# A nanobody against an Enterococcus B12-binding domain-containing protein

The nanobody covered a surface of helices and loops on its target, a B12-binding domain-containing protein from Enterococcus sp. This surface mixed exposed hydrophobic side chains with several acidic ones. All structures and binding outcomes here were computed, and none was tested experimentally.

Target sequence: MTIFLGGTCNESSWRDELMPMLEDAGFEYFNPVVDDWTPDFIAIENQIKSKQDTIELYVITSQMTGVYSIAEAVQSSNKRPRQTIFCVLEQGFDEGQLRSLRAVSDLISRNGARTHTKLNDIVLGLEAKK

Starting nanobody: DVQLQASGGGSVQAGGSLRLSCVASQNLNSGYYLGWYRQVPGSQRERVALIVLDVTVYAGSVEGRFTISRDNAKNSIYLQMNNLKPEDSAVYYCRAEHLSVYWGQGTQVTVSS

Structure prediction before any mutation:
């Protein structure tokens, strides 16, 4: 079982916080943020995301500049709801953004996927579902 | 910082085999993106093989002849090179990426006809 660390990239530090927590809990993960993007890396990413036991995690922070990770999370929740986790770290968003992101979370939850607002709850949820 | 020590280079005749080793100064957990690169003088380093978790990718010129592997217990990655050709002659570098990029010092491979 591998946790795909999708979501906000731009100067967001959530991966730096979560990766040690996953390591301490004994989970494998894949960090798609690399120094030098290449076609080989896309091939690796696609193979990891397509594995039957990969959990696709999407974490959204207020440093978000695009919406593609949200679209990925919704798509994943439709295809593989039990293997999808969506987490909005609410700090830094305005109320309009929060209402919209909470509606996305509700949509994802109605598909049967897990949703959180805290990084620690992701790890606790993963340990409980083992 | 992670330090990488590459070894196993040498001279071999075409059709021969070599096994490169790269030892890390610390645990290469599942978060590491590991690879072997090579460089001929006057050219950019080119990617030869990558391993992330259990997924491997090879440059087309070496596919079917080279095999990358890892041994997490020994903090090591390997490159098994079979059916070597003169065009495989280069300095081979191991590379590890986890938050930062780390390079080994390189090991020379020379394949003579």
């Amino acid at each position: 079982m591998t946790i795909f660390l999708g979501g906000t990239c731009n100067e967001s530090s959530w991966r730096d916080e979560l990766m040690p927590m996953l390591e301490d809990a004994g989970f494998e993960y894949f960090n798609p943020v690399v120094d030098d993007w290449t076609p080989d890396f896309i091939a690796i990413e696609n193979q990891i995301k397509s594995k039957q036991d990969t959990i696709e995690l999407y974490v959204i922070t207020s440093q978000m500049t695009g919406v593609y990770s949200i679209a990925e999370a919704v798509q994943s929740s439709n295809k593989r709801p039990r293997q999808t986790i969506f987490c909005v770290l609410e700090q830094g968003f305005d109320e309009g953004q929060l209402r919209s992101l909470r509606a996305v979370s509700d949509l994802i939850s109605r598909n049967g996927a897990r949703t959180h607002t805290k990084l620690n709850d992701i790890v606790l949820g993963l340990e409980a579902k083992k | 910082d992670v330090q990488l020590q590459a070894s196993g280079g040498g001279s071999v005749q075409a059709g021969g085999s070599l096994r490169l080793s790269c030892v890390a100064s610390q645990n290469l957990n599942s978060g590491y993106y590991l690879g072997w690169y090579r460089q001929v003088p006057g050219s950019q380093r080119e990617r030869v093989a990558l391993i992330v978790l259990d997924v491997t990718v090879y440059a087309g010129s070496v596919e079917g002849r080279f095999t990358i592997s890892r041994d997490n217990a020994k903090n090591s990655i390997y490159l098994q090179m079979n059916n070597l050709k003169p065009e495989d002659s280069a300095v081979y570098y191991c590379r590890a990426e986890h938050l930062s990029v780390y390079w080994g010092q390189g090991t020379q491979v020379t394949v003579s006809s």

Numbering is sequential along each chain and follows no antibody scheme. Every edit was made in the nanobody, and each mutant was built from and compared with the current lead, initially the starting design.

## 1. Position 53

The first mutant had tryptophan in place of Leu53, a CDR2 residue resting against the target's Thr2 and Ile48. It was predicted to be a far worse binder than the current lead. No reliable bound arrangement emerged, perhaps because the large ring did not fit.

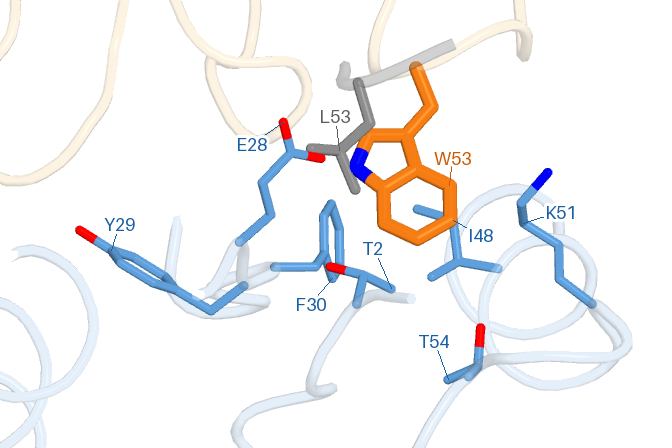
Tryptophan in place of Leu53 near target Thr2 and Ile48, with the old side chain gray, the new one orange and the target blue. Only one of the repeated predictions is pictured each time, with dashes for its possible hydrogen bonds; a bond that most other predictions lack is treated as absent in the text.

## 2. Position 54

Tryptophan went in place of CDR2's Asp54, which had formed a salt bridge with target Lys51. Predicted binding improved, and this mutant became the current lead.

The ring lay against target Thr2, Ile48 and Lys51, probably burying enough nonpolar surface to outweigh the lost charge pair. Elsewhere, framework Tyr37 and Arg47 gained contacts with target Asp36, while nanobody Leu50 and Val52 left target Ile44, and Leu53 left Thr2.

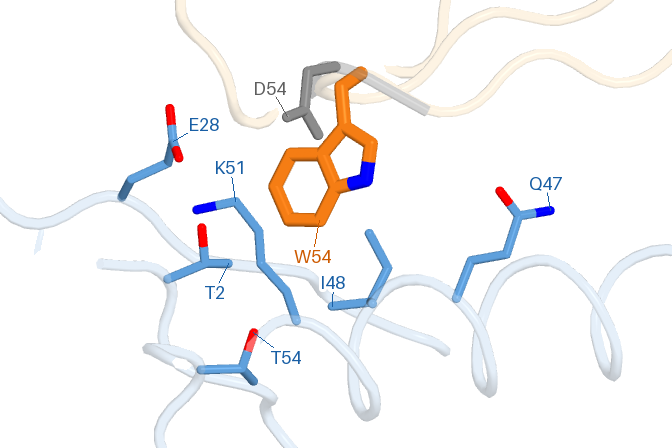
Tryptophan in place of Asp54, with target Thr2, Ile48 and Lys51.

## 3. Positions 55 and 99

This mutant combined isoleucine in place of Val55 with phenylalanine in place of Leu99. In CDR2, Val55 had touched target Ile44, Gln47 and Ile48; in CDR3, Leu99 had touched Met19. The mutant was predicted to bind more tightly, and both edits were carried forward.

Ile55 kept the same partners, while Phe99 spread across target Asp16, Met19 and Pro20. Fuller hydrophobic packing plausibly helped, though neither edit could be credited alone.

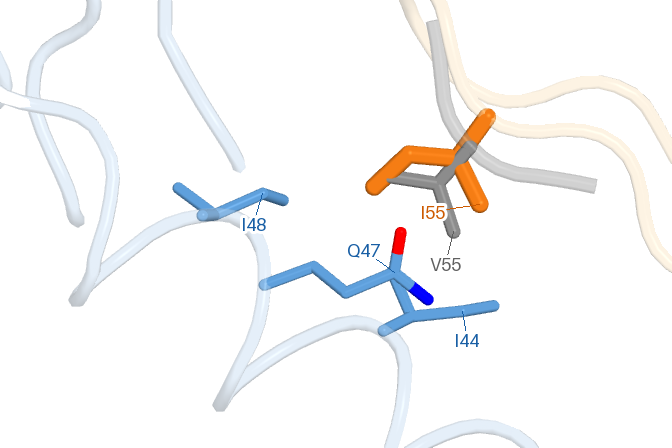
Isoleucine in place of Val55, with target Ile44, Gln47 and Ile48.

## 4. Position 31

Alanine went in place of Gly31, which had only grazed target Tyr29 from CDR1. The variant was a better predicted binder and became the current lead.

The new methyl group settled against Tyr29, and neighbouring Ser30 gained a hydrogen bond to target Glu28. Alanine may have filled a small gap and steadied the loop.

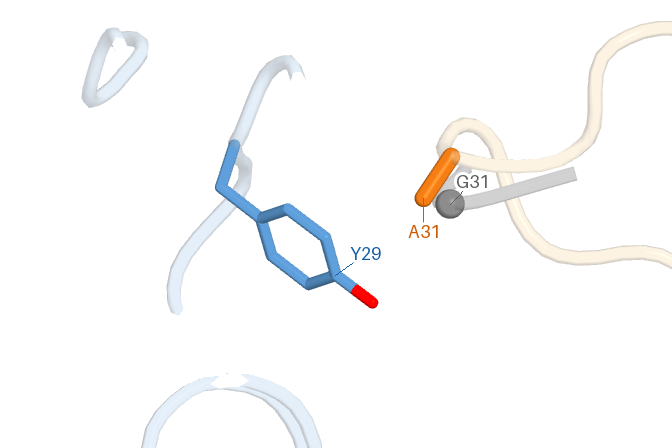
Alanine in place of Gly31, beside target Tyr29.

## 5. Position 99

Tyrosine in place of Phe99 added a hydroxyl to the ring covering target Asp16, Met19 and Pro20. Predicted binding was essentially unchanged, so phenylalanine stayed. Tyrosine lost Asp16 but kept Met19 and Pro20, suggesting that those nonpolar partners mattered more.

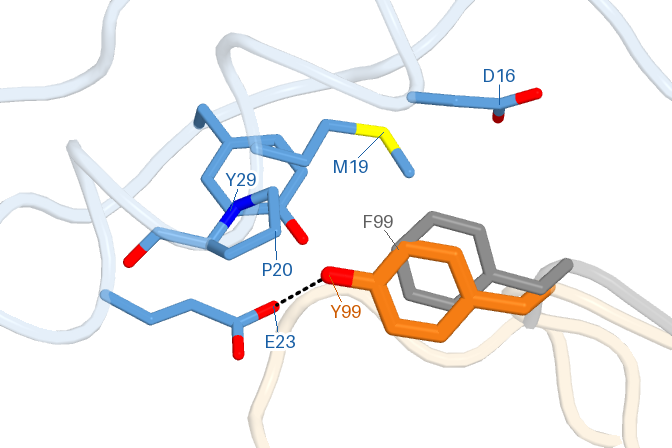
Tyrosine in place of Phe99, with target Asp16, Met19 and Pro20.

## 6. Positions 30 and 53

Alanine in place of Ser30 came with phenylalanine in place of Leu53. The serine had hydrogen-bonded to target Glu28, and the leucine now rested on Glu28 and Phe30. The mutant was expected to bind far more loosely and was dropped.

Ala30 scarcely reached Glu28, while Phe53 added target Thr2 and Ile48 to its partners. Crowding by the ring, the lost hydrogen bond, or both could have been responsible.

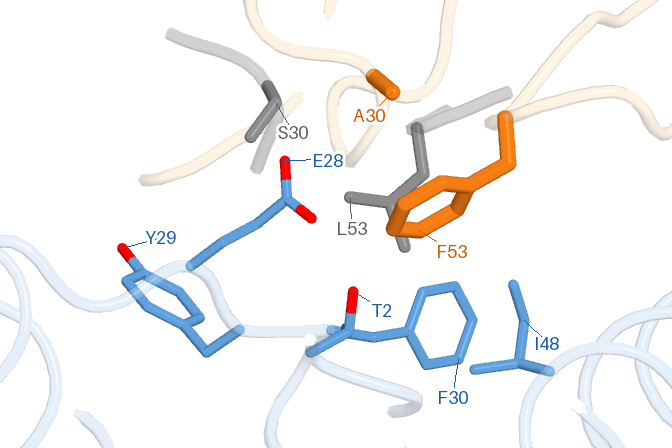
Phenylalanine in place of Leu53 and alanine in place of Ser30, near target Glu28 and Phe30.

## 7. Positions 29 and 50

Threonine went in place of CDR1's Asn29, which had hydrogen-bonded to target Glu23, and phenylalanine in place of CDR2's Leu50, which had touched target Phe41. The variant was a worse predicted binder, and neither edit was kept.

Thr29 made no lasting contact, while Phe50 touched both Phe41 and Ile44. The missing hydrogen bond was one possible cause, but the two effects could not be separated.

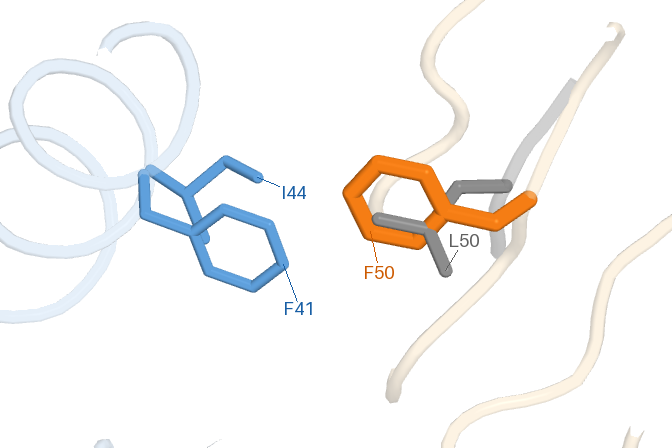
Phenylalanine in place of Leu50, with target Phe41 and Ile44.

## 8. Position 33

Proline went in place of Tyr33 in CDR1. The tyrosine had lain against target Phe30, Val34 and Phe41 and hydrogen-bonded to the backbone of Asn31. Predicted binding weakened sharply, and the current lead stood.

Proline only brushed Val34. Nanobody Tyr32 gained hydrogen bonds to target Glu23 and Tyr29, while His98 lost its bond to Glu23. This reshuffling suggested that proline's rigid backbone had distorted the loop.

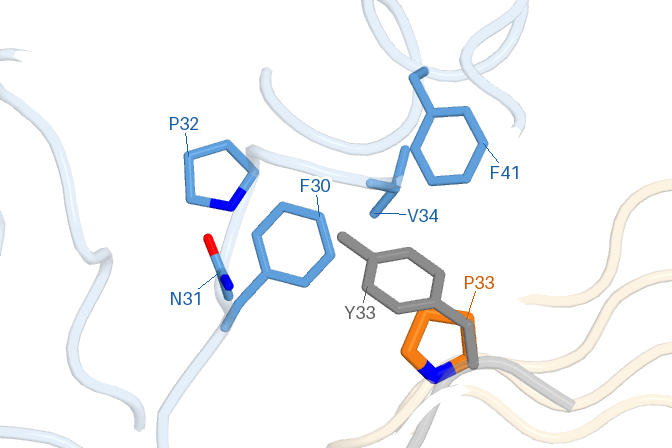
Proline in place of Tyr33, near target Phe30, Val34 and Phe41.

## 9. Position 57

Isoleucine in place of Val57 enlarged a CDR2 side chain touching target Asp40 and Ile44. The mutant was expected to bind about as tightly as the current lead and was not adopted. Its extra carbon found no new partner, and nanobody Arg47 lost its salt bridge to Asp40 at little apparent cost.

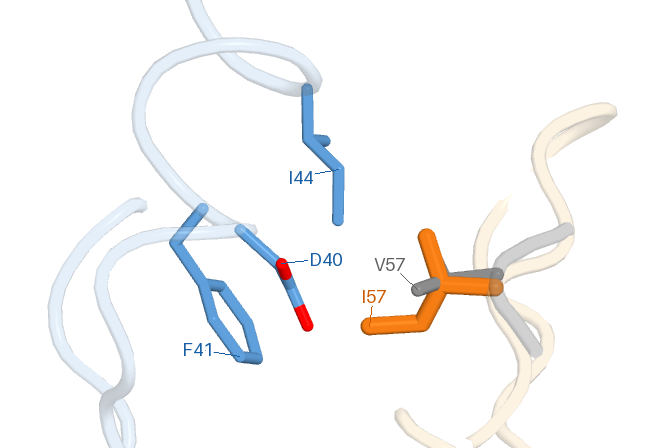
Isoleucine in place of Val57, with target Asp40 and Ile44.

## 10. Position 33

Aspartate in place of Tyr33 exchanged the ring covering target Phe30, Val34 and Phe41 for a short, charged group. The variant was about as good a predicted binder as the current lead, which stayed.

Aspartate only skimmed Val34 and Phe41, but nanobody Val52 picked up target Phe41 and Ile44, and Leu53 reached Ile48, possibly compensating. Proline's penalty therefore probably involved more than losing the ring.

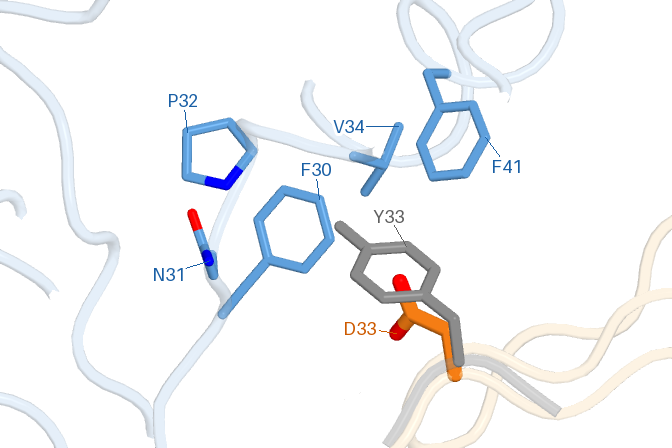
Aspartate in place of Tyr33, near target Val34 and Phe41.

## 11. Position 52

Leucine went in place of Val52, a CDR2 residue resting on target Phe30. Predicted binding weakened, so valine was retained. Leucine touched the same partner, leaving the loss unexplained by contacts; valine's compact shape may simply have fitted better.

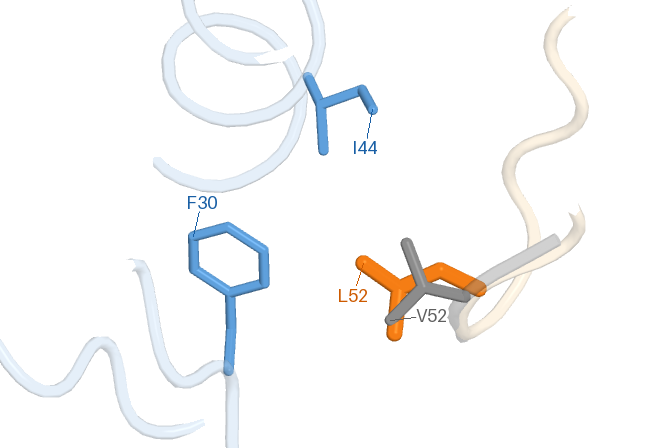
Leucine in place of Val52, with target Phe30 and Ile44.

## 12. Position 100

Arginine went in place of Ser100, a CDR3 residue with no consistent hold on the target. The mutant was expected to bind much like the current lead and was set aside. Arginine also found no steady partner, so its charge apparently went unused despite the acidic surface.

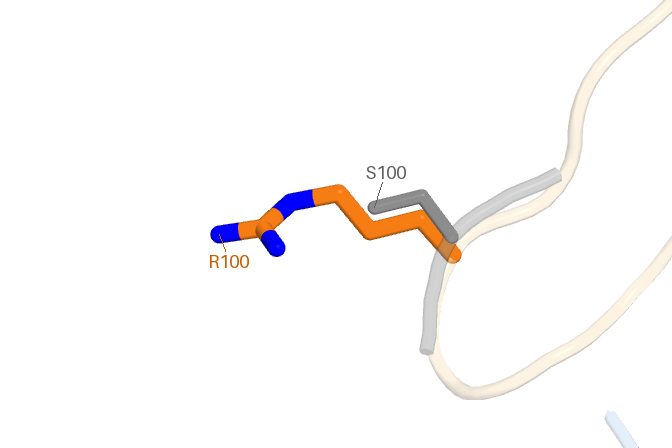
Arginine in place of Ser100, with no target residue near enough to show.

## 13. Position 31

Leucine in place of Ala31 enlarged the side chain against target Tyr29. The variant was a comparable predicted binder, and alanine stayed.

Leucine reached target Glu23 and Glu28 too, but nanobody Ser30 lost its hydrogen bond to Glu28, and Tyr33 left Phe41 as Val52 gained it. Gains and losses may have cancelled.

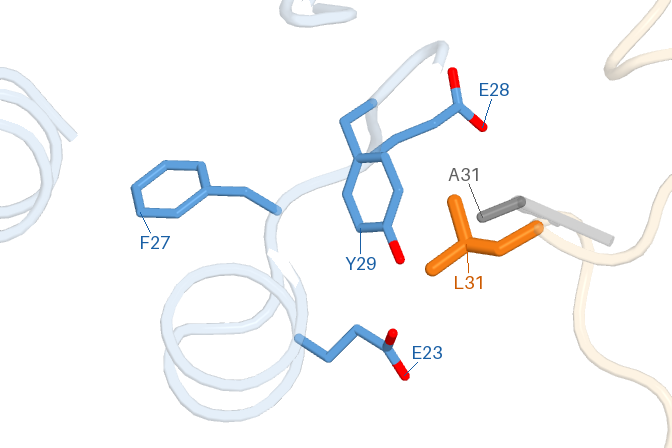
Leucine in place of Ala31, with target Glu23, Glu28 and Tyr29.

## 14. Positions 50 and 95

Tyrosine in place of Leu50 came with aspartate in place of CDR3's Arg95. The leucine had touched target Phe41, and the arginine had formed a salt bridge with Asp35. Predicted binding fell steeply, and both edits were discarded.

Neither new residue held a contact, and nanobody Tyr33 and Tyr37 lost hydrogen bonds. Aspartate may have been repelled by target Asp35 and Asp36, or tyrosine may have fitted poorly.

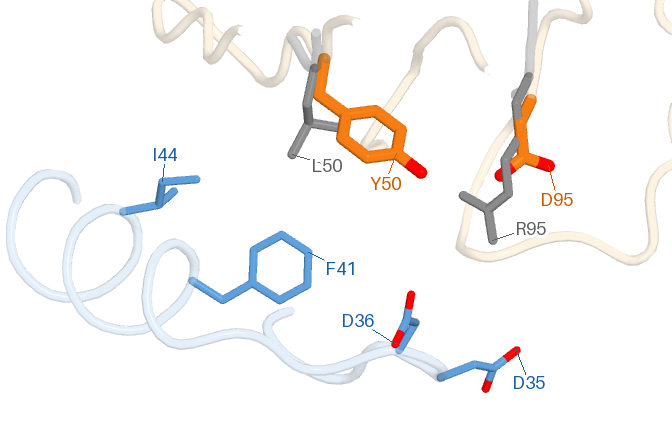
Tyrosine in place of Leu50 and aspartate in place of Arg95, near target Phe41 and Asp35.

## 15. Position 95

Tyrosine in place of Arg95 put a neutral ring where the salt bridge to target Asp35 had been. The mutant was expected to bind about equally well and was not kept. Tyrosine merely grazed target Val34, so the bridge seemed dispensable. Its loss alone was unlikely to explain the previous result.

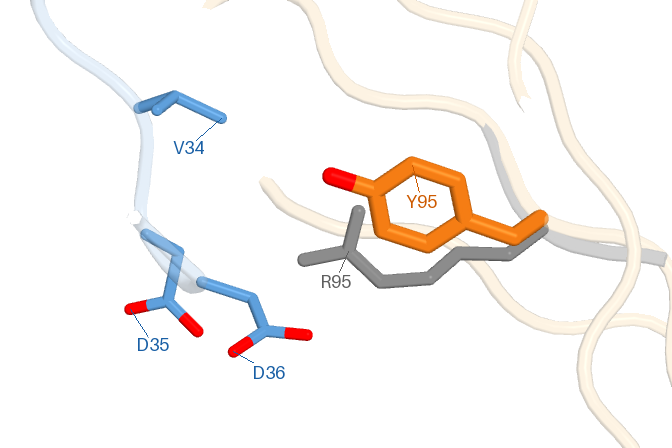
Tyrosine in place of Arg95, near target Val34 and Asp35.

## 16. Position 33

Methionine went in place of Tyr33, which had contacted target Phe30, Asn31, Val34 and Phe41. The variant was predicted to match the current lead, which remained. Methionine kept Val34 and Phe41 but lacked the hydrogen bond, again suggesting that tyrosine was not essential.

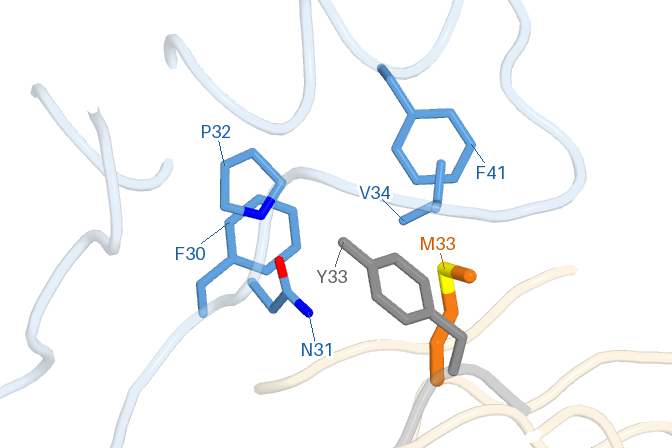
Methionine in place of Tyr33, with target Val34 and Phe41.

## 17. Position 53

Tyrosine went in place of Leu53, beside target Glu28 and Phe30. Predicted binding weakened greatly, and leucine stayed.

The ring touched target Thr2, Tyr29, Phe30 and Ile48 and hydrogen-bonded to Tyr29's backbone. However, nanobody Ser30 lost Glu28 and Val101 lost Asp35, suggesting that accommodating the ring disturbed the wider fit.

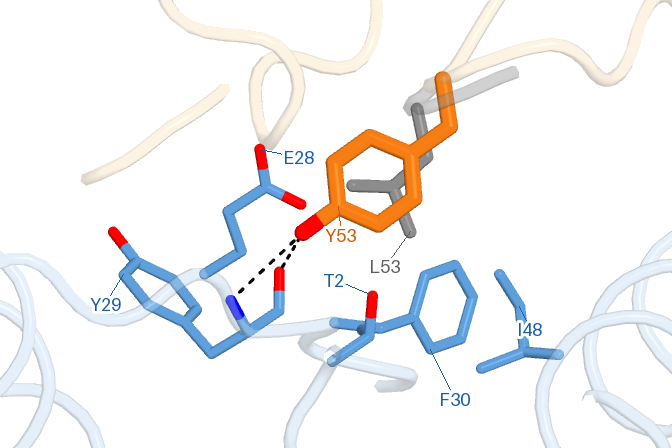
Tyrosine in place of Leu53, with target Thr2, Tyr29, Phe30 and Ile48.

## 18. Positions 53 and 98

Tryptophan went in place of both Leu53 and His98. The leucine had touched target Glu28 and Phe30; the CDR3 histidine had hydrogen-bonded to Glu23 and leaned on Tyr29. The mutant was expected to bind far more loosely and was dropped.

No dependable complex emerged. Trp53 alone had done likewise in the starting design, so little could be inferred about Trp98.

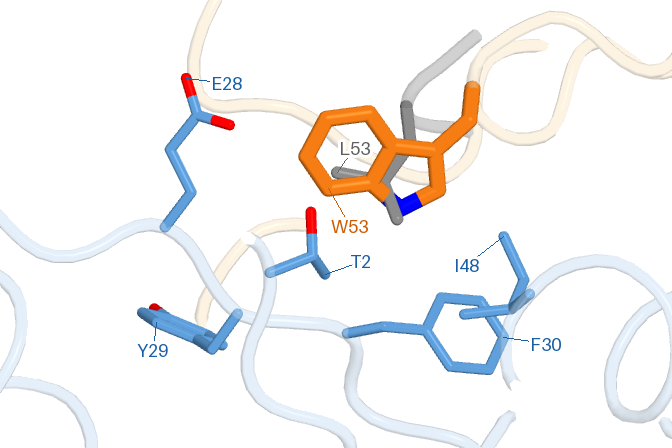
Tryptophan in place of Leu53, near target Glu28 and Phe30.

## What the predictions favored

The best design was mutant 4, carrying Ala31, Trp54, Ile55 and Phe99. Its interface was confidently modelled, and its predicted binding far exceeded that of the start.

Final nanobody: DVQLQASGGGSVQAGGSLRLSCVASQNLNSAYYLGWYRQVPGSQRERVALIVLWITVYAGSVEGRFTISRDNAKNSIYLQMNNLKPEDSAVYYCRAEHFSVYWGQGTQVTVSS

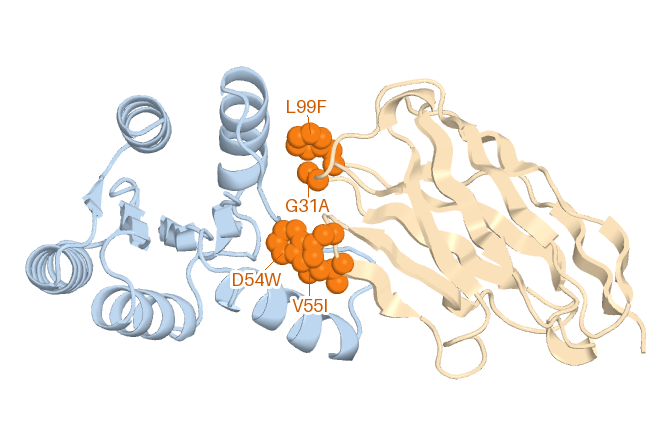
The final complex, with the target pale blue, the nanobody pale orange and the changed side chains as orange spheres.

The predictions favored hydrophobic cover over the target's helices: tryptophan at nanobody position 54 against Ile48 and Lys51, valine or isoleucine at 57 against Ile44, and, tested together, isoleucine at 55 beside Ile48 and an aromatic ring at 99 over Met19 and Pro20. At 31, a small nonpolar side chain sufficed against target Tyr29.

Nanobody Asn29, Ser30, Tyr37, Arg47 and His98 supplied polar contacts to the target's acidic residues, although none was edited alone. Positions 33, 95 and 100 tolerated some quite different side chains.

The models favored keeping Val52 and Leu53 against target Phe30. They argued for avoiding aromatic rings at 53, leucine at 52 and proline at 33 and, less certainly because these came in paired edits, rings at 50 and a negative charge at 95.